# Nanobody variants against a DUF4287 protein

The target was a DUF4287 domain-containing protein from Alphaproteobacteria.

Target sequence: MFAPPCDRIGNYAENRFDHGMTDAPIKGPASYFPSIEKKYGRPIADWQGIVRAHYPAKHMELVAILKSEHGLGHGHANAIVAHALAEDKV

Starting nanobody: EVQLVESGGGVVQPGRSLRLSCAASGFRFKLYPMHWVRQAPGKGLEWIGNIMASGYKEYNPSLKSLVTISRDDSTNTLYLQMNSLRAEDTAIYYCARLPGLTPLEILSRGSSSYWGKGTLVTVSS

The two are predicted to dock like this:
């Protein structure tokens, strides 16, 4: 039972990182990106390419595609989609 | 307008190699996964493989030993290297920007698919 603080170091460590990203600490949807890359084994650029290839599908459909066809969790899929749409101003 | 133009097809002898090219325009090529697909005479579409924005590649397991996909983001060009060609590799080869990563997804997402005109490869003595 004494391991929970160690199990949450990811959030703690992310808040203390101030390099490798333009925003330090990580903000918004991009705060999920390290855990997404770790969990699914692909760079974020690859997930965002998949999202872009589905345009003009809208936010909710894009999230559903990542979840149903690629097995991403909802929060992770939403973060990828939200960031890509914002970056592309869609 | 998205445009994809394949080139490099032709008649080759069995056992030879061939490199196909695909010139892309009308979109930010470096940000998208790209695919190669072929169709042999009288057959359905066969997915060859893809290459992701990162350069990560996936191949149809039945073709993996025969093909290599690459991309040059500085010239917006996709490549397919084919080695040890056989008569059954005779097909029209298409470059595509597809919404899915698998042949099943390709068939289900037609409106988001962009295809080149194809280039014919004939493997014949």
């Amino acid at each position: 039972m004494f391991a929970p603080p160690c199990d949450r170091i990811g959030n703690y460590a992310e808040n203390r990182f101030d390099h490798g990203m333009t925003d330090a600490p990580i903000k918004g949807p991009a705060s999920y990106f390290p855990s997404i890359e770790k969990k699914y084994g692909r760079p974020i650029a690859d997930w965002q390419g998949i999202v872009r290839a589905h345009y003009p599908a809208k936010h909710m459909e894009l999230v559903a595609i990542l979840k149903s066809e690629h097995g991403l969790g909802h929060g992770h899929a939403n973060a990828i989609v939200a960031h890509a749409l914002a970056e592309d101003k869609v | 307008e998205v445009q994809l133009v394949e080139s490099g097809g032709g008649v080759v002898q069995p056992g030879r190699s061939l490199r196909l090219s695909c010139a892309a325009s009308g979109f930010r090529f470096k940000l998208y996964p790209m695919h190669w697909v072929r169709q042999a005479p009288g057959k359905g579409l066969e997915w060859i493989g893809n290459i992701m924005a990162s350069g990560y590649k996936e191949y149809n397991p039945s073709l993996k030993s025969l093909v290599t996909i690459s991309r040059d983001d500085s010239t917006n060009t996709l490549y397919l290297q084919m080695n040890s060609l056989r008569a059954e590799d005779t097909a029209i080869y298409y470059c595509a920007r597809l919404p899915g990563l698998t042949p099943l997804e390709i068939l289900s997402r037609g409106s988001s698919s962009y295809w080149g005109k194809g280039t014919l490869v004939t493997v014949s003595s």

The site was mostly helical, mixing charged target residues such as Asp46, Arg52 and Glu69 with nonpolar ones such as Ile50. Nothing was measured: all structures and effects on binding were computed predictions.

Numbering runs sequentially along each chain, without an antibody scheme. Residues belong to the binder unless labelled as the target's. Each design was built from and compared with the working design, the best so far.

## 1. p.Leu31Glu, p.Tyr32His, p.Ser54Asn, p.Leu101Ile

In CDR1, Leu31 and Tyr32 lay against target Arg52. Ser54 in CDR2 hydrogen-bonded to target Asp46, and Leu101 in CDR3 touched target Ile50 and His70. The mutant looked like a large step backward in predicted binding and was dropped. It could not be placed reliably, leaving the cause unresolved.

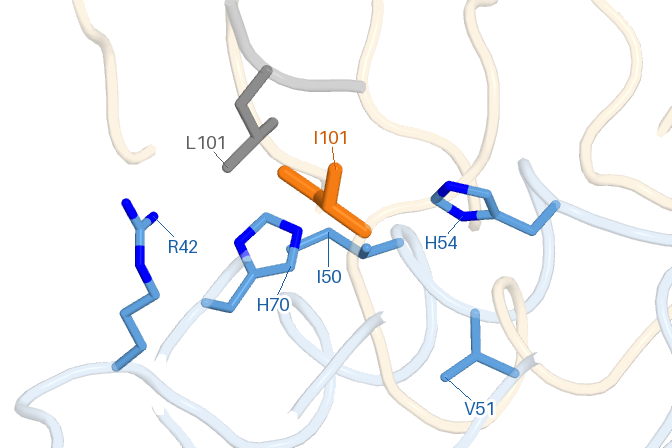
Mutation p.Leu101Ile on the earlier pose, with the old side chain gray, the new orange, and target residues including Ile50 and His70 blue. Dashes in these pictures mark polar contacts in a single prediction; the text follows the consensus of the predictions, so the two can differ.

## 2. p.Ser54Gly, p.Arg109Glu

Ser54 bonded to target Asp46, while Arg109 in CDR3 formed a salt bridge with target Glu69. Per the model, binding moved sharply downward, so the starting design stayed. No dependable pose emerged. Removing a hydroxyl and setting acid against acid could each have hurt.

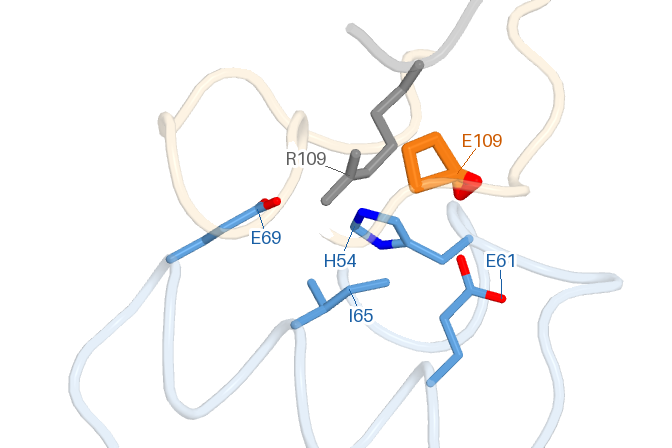
Mutation p.Arg109Glu on the earlier pose, with target Glu61 and Glu69.

## 3. p.Pro33Phe, p.Glu105Arg

Pro33 in CDR1 rested on target Gly49, and Glu105 in CDR3 sat against the like-charged target Glu69. The variant was predicted to underperform the working design and was discarded. Its placement was uncertain, but a phenyl ring may have been too bulky where proline closely approached the helix.

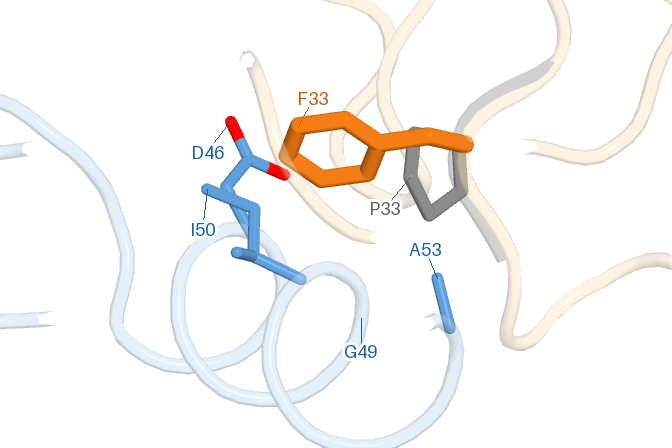
Mutation p.Pro33Phe on the earlier pose, with target Gly49 and Ile50.

## 4. p.Lys30Arg, p.Met52Leu

Lys30 in CDR1 had no lasting contact, whereas Met52 in CDR2 touched target Asp46 and Ile50. The prediction was that the pair strengthened binding, and this became the working design.

Arg30 also lacked a partner, and Leu52 kept only target Asp46. Ser54 lost contact with target Pro43, and Glu58 lost its salt bridge to target Arg42. These contacts did not explain the gain.

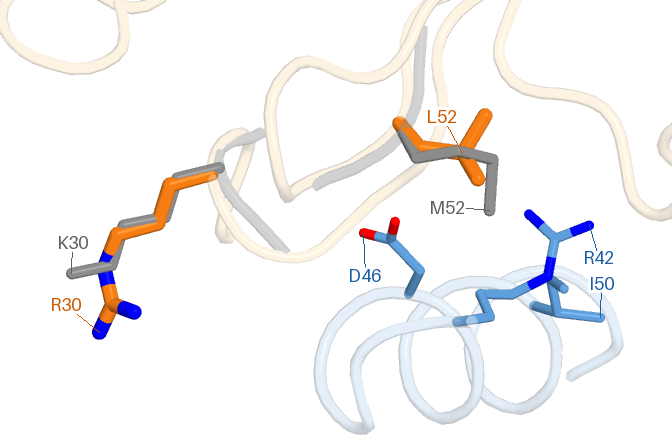
Mutations p.Met52Leu and p.Lys30Arg, with target Arg42, Asp46 and Ile50.

## 5. p.Ser54Met, p.Glu105Arg

Ser54 held target Asp46 through both backbone and side-chain hydrogen bonds, and Glu105 bordered target Glu69. In the model, this looked like a major setback and was not kept. The pose was unresolved, but methionine, longer than serine and lacking its hydroxyl, probably suited the carboxylate poorly.

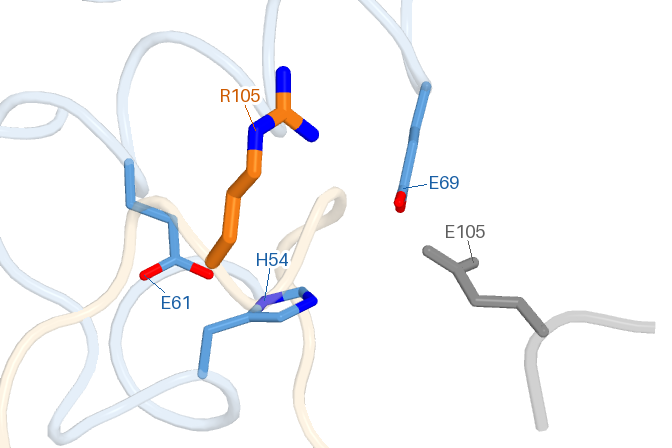
Mutation p.Glu105Arg on the earlier pose, with target Glu61 and Glu69.

## 6. p.Leu52Met, p.Pro99Thr, p.Glu105Gly, p.Ser112Leu

Leu52 touched target Asp46. In CDR3, Pro99 met target His54, Glu105 met target Glu69, and Ser112 hydrogen-bonded to the backbone of target Tyr55. Computed binding moved steeply downward, and the working design stood.

Met52 regained target Ile50, Thr99 touched target Ala53 and made a backbone bond to target His54, and Leu112 traded the hydrogen bond for contact with target Pro56. Gly105 had no partner. Removing proline while adding glycine may have loosened CDR3.

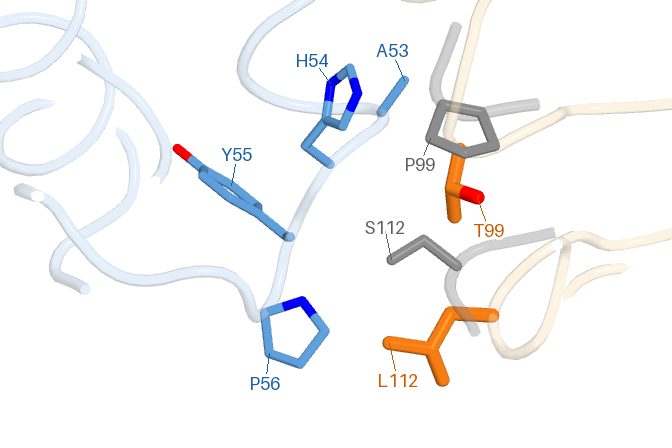
Mutations p.Ser112Leu and p.Pro99Thr, with target His54, Tyr55 and Pro56.

## 7. p.Arg28Thr, p.Leu31His, p.Leu52Met, p.Pro99Thr

Arg28 in CDR1 paired with target Asp88 near target Arg52, which Leu31 touched. Leu52 and Pro99 met target Asp46 and His54, respectively. As modelled, the variant underperformed the working design and was set aside.

The pose shifted. His31 kept target Arg52, Met52 added target Ile50, and Thr99 only grazed the surface. Target Ala53 gained a backbone bond with Gly100 but lost Tyr32, and Ser112 lost its bond. Thr28 gave up the salt bridge, one plausible cost among several.

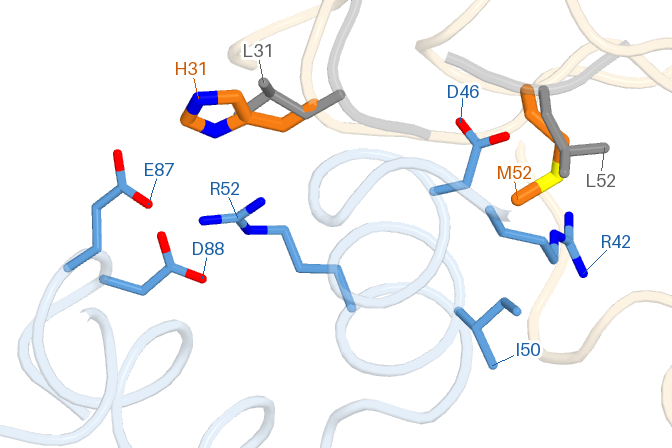
Mutations p.Leu31His and p.Leu52Met, with target Asp46, Ile50 and Arg52.

## 8. p.Arg28Thr, p.Leu31Arg, p.Pro99Thr, p.Ser112Phe

The old residues contacted target Asp88, Arg52, His54 and Tyr55, respectively. These mutations were expected to weaken binding greatly, and none was retained.

Arg31 took over the salt bridge to target Asp88 but brought its charge beside target Arg52. Thr99 made only glancing contacts, and Phe112 leaned on target Pro56. The new contacts apparently failed to compensate for those lost.

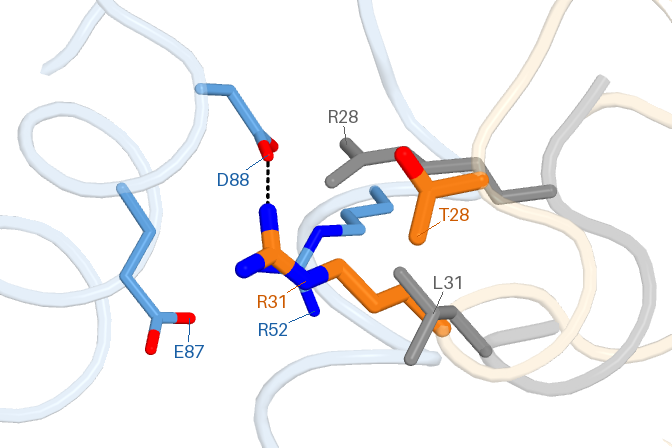
Mutations p.Leu31Arg and p.Arg28Thr, with target Arg52, Glu87 and Asp88.

## 9. p.Leu31Gln, p.Ser112Ala

Leu31 lay against target Arg52, and Ser112 bonded to target Tyr55. The mutant looked like a large step backward in the prediction and was dropped.

Gln31 kept its neighbour, Ala112 had none, and Pro99 lost target His54, although Arg109 gained target His54, Ile65 and Glu69. Greater polarity at position 31 or a rearranged CDR3 might have been responsible.

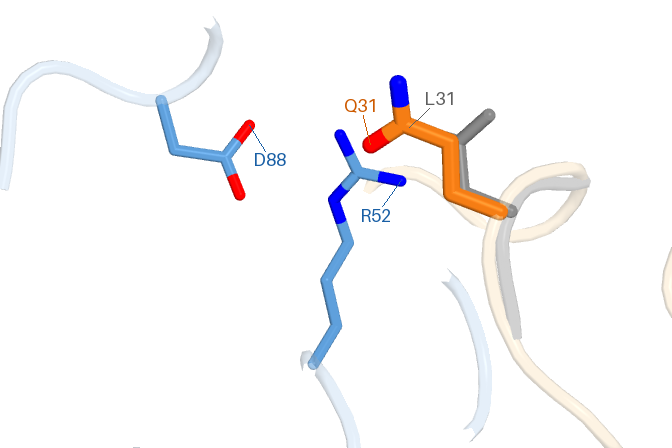
Mutation p.Leu31Gln, with target Arg52 and Asp88.

## 10. p.Tyr56Arg, p.Pro99Arg, p.Gly100Asn, p.Glu105Arg

Tyr56 in CDR2 brushed target Asp46. Pro99 rested on target His54, which Gly100 grazed, and Glu105 adjoined target Glu69. Per the model, binding moved strongly upward, making this the working design.

Arg56 hydrogen-bonded to the backbone of target Gly41 and, along with Ser54, touched target Pro43. Arg99 kept target His54 and added a salt bridge to target Glu61. Asn100 made little contact, Arg105 had no steady partner, and Ser112 lost its bond. Better loop contact and relief of repulsion at target Glu69 were plausible contributors, but no mutation was tested alone.

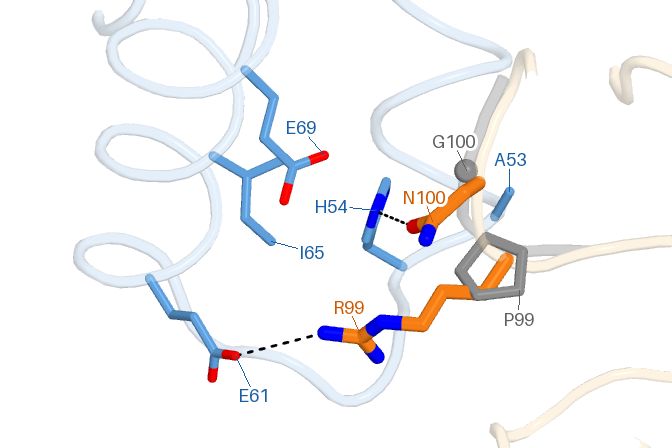
Mutations p.Pro99Arg and p.Gly100Asn, with target His54, Glu61 and Glu69.

## 11. p.Tyr32Trp, p.Leu52Gln, p.Ala53Gly, p.Asn100Asp

Tyr32 touched target Arg52 and Ala53. The binder's Leu52 and Ala53 engaged target Asp46, while Asn100 skimmed target His54 and Glu69. The variant was predicted to underperform badly and was discarded. Its pose was unreliable, so crowding by tryptophan, a looser CDR2 and acid repulsion remained only possibilities.

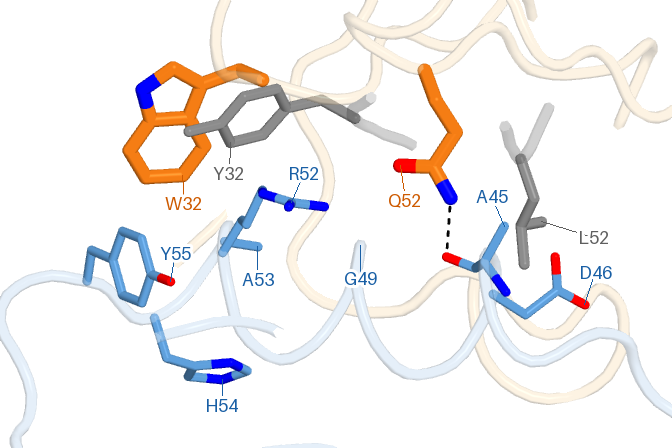
Mutations p.Tyr32Trp and p.Leu52Gln, with target Asp46, Arg52 and Ala53.

## 12. p.Arg28Tyr, p.Arg56Met, p.Arg99Trp, p.Leu101Phe

The three arginines made polar contacts with target Asp88, Gly41 and Glu61, respectively, and Leu101 lay against target Ile50 and His70. The model suggested much weaker binding, so the working design stayed. No trustworthy placement was found. Stripping three positive charges while adding bulky rings probably suited this acid-rich site poorly.

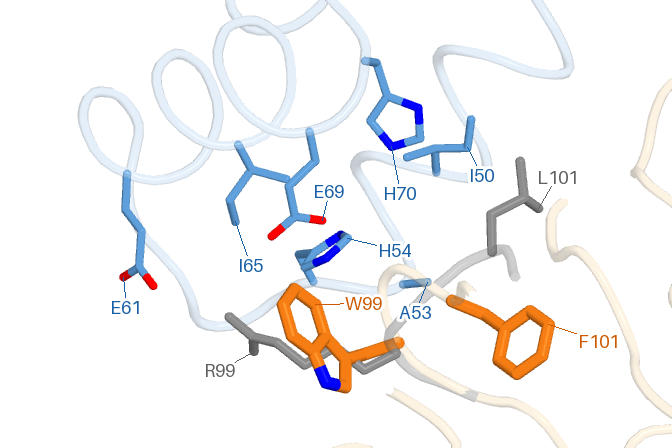
Mutations p.Arg99Trp and p.Leu101Phe on the earlier pose, with target Ile50, Glu61 and His70.

## 13. p.Leu31His, p.Lys57Thr, p.Asn100Thr, p.Leu101Ile

Leu31 met target Arg52, and Leu101 met target Ile50 and His70. Asn100 was peripheral, and Lys57 in CDR2 had no stable partner. Predicted binding looked like a wash, and the working design remained.

His31 and Ile101 preserved the packing, which probably explained the tolerance, while neither threonine engaged the target. Arg99 lost its salt bridge to target Glu61 without evident net cost.

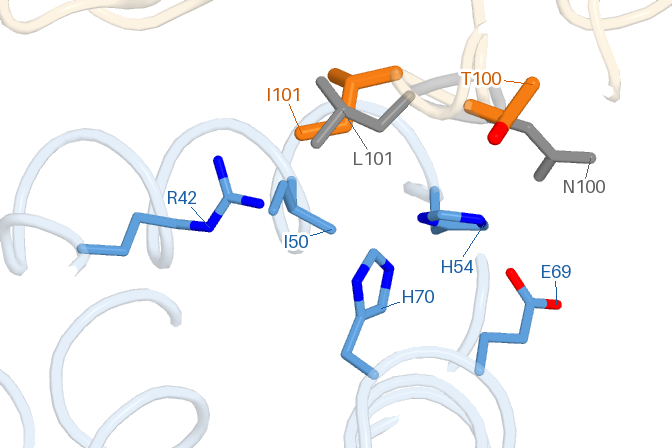
Mutations p.Leu101Ile and p.Asn100Thr, with target Ile50, His54 and His70.

## 14. p.Leu52Tyr, p.Ser54Tyr

Both old residues contacted target Asp46, and Ser54 also touched target Pro43. Computed binding fell sharply, and the pair was rejected. The model could not settle on a pose. Two aromatic rings likely crowded the CDR2 turn and disrupted its hydrogen bonds.

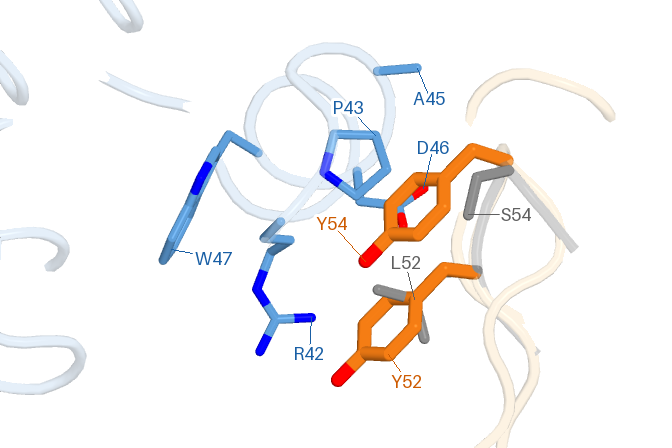
Mutations p.Ser54Tyr and p.Leu52Tyr on the earlier pose, with target Pro43 and Asp46.

## 15. p.Leu31His, p.Ala53Pro, p.Arg99Val, p.Asn100Thr

Leu31 touched target Arg52, while the binder's Ala53 touched target Ala45 and made a backbone bond to target Asp46. Arg99 engaged target His54 and Glu61, with Asn100 at the fringe. As modelled, the variant performed like the working design, which was kept.

His31 held its contact, Pro53 lost the bond but lay against target Ala45 and Asp46, and Thr100 had no partner. Val99 retained target His54 alone, again suggesting that the salt bridge was dispensable.

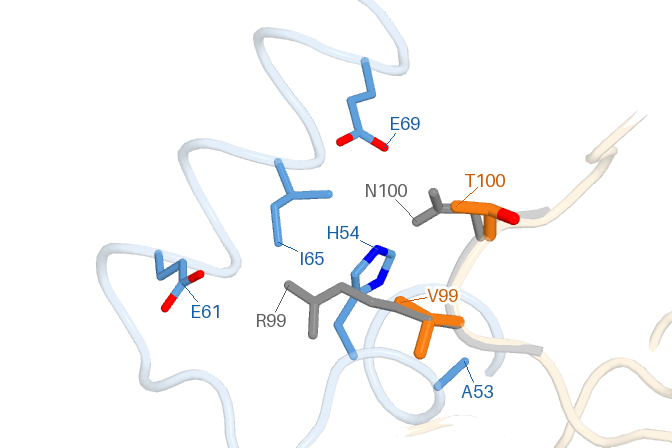
Mutations p.Arg99Val and p.Asn100Thr, with target His54 and Glu61.

## 16. p.Leu52Met, p.Arg56Tyr, p.Arg99Pro, p.Asn100Thr

Leu52 touched target Asp46, Arg56 engaged target Gly41 and Pro43, and Arg99 reached target His54 and Glu61. Asn100 made only light contact. The mutations were predicted to weaken binding greatly and were dropped.

Met52, Tyr56 and Pro99 still met target Asp46, Pro43 and His54, respectively, while Thr100 stayed unengaged. Since Thr100 and loss of the salt bridge had been tolerated before, suspicion fell on the missing bond to target Gly41, although Met52 or Pro99 could have contributed.

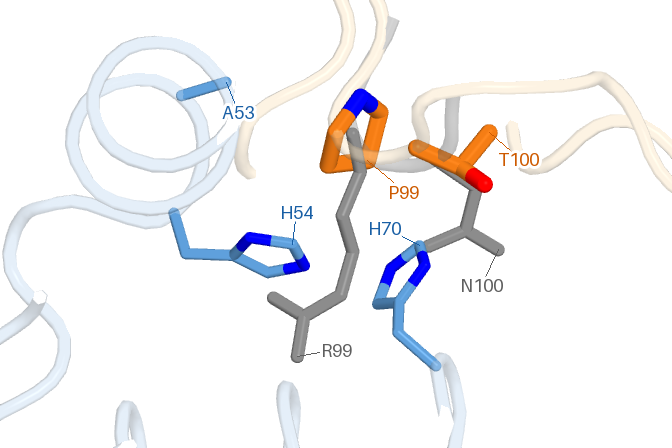
Mutations p.Arg99Pro and p.Asn100Thr, with the old binder laid onto the new pose beside target Ala53, His54 and His70.

## What the predictions favored

Design 10 was best overall, with far better predicted binding than the start. It carried p.Lys30Arg, p.Met52Leu, p.Tyr56Arg, p.Pro99Arg, p.Gly100Asn and p.Glu105Arg.

Final sequence: EVQLVESGGGVVQPGRSLRLSCAASGFRFRLYPMHWVRQAPGKGLEWIGNILASGRKEYNPSLKSLVTISRDDSTNTLYLQMNSLRAEDTAIYYCARLRNLTPLRILSRGSSSYWGKGTLVTVSS

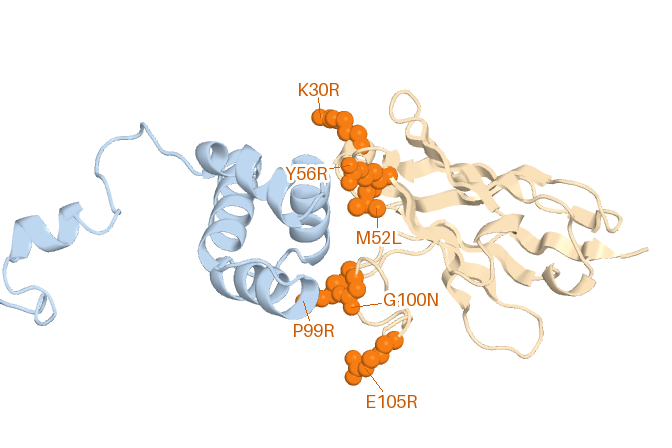
The final complex, with the target pale blue, the binder pale orange and side chains differing from the start as orange spheres.

The predictions favored a compact CDR2 around target Asp46, with leucine at 52, hydrogen-bonding serine at 54, and Arg56 and Glu58 reaching target Gly41 and Arg42. In CDR1, they favored Arg28 opposite target Asp88, leucine or histidine at 31, and Tyr32 and Pro33 against the helix. CDR3 fared best with arginine or valine at 99 against target His54, a branched aliphatic residue at 101 against target Ile50 and His70, and no acid at 105.

Designs fared poorly in the model when they replaced Ser54 or Arg28, put large rings at 33, 52 or 101, or added acids near target Glu69. Because every design combined mutations, these preferences remained inferences.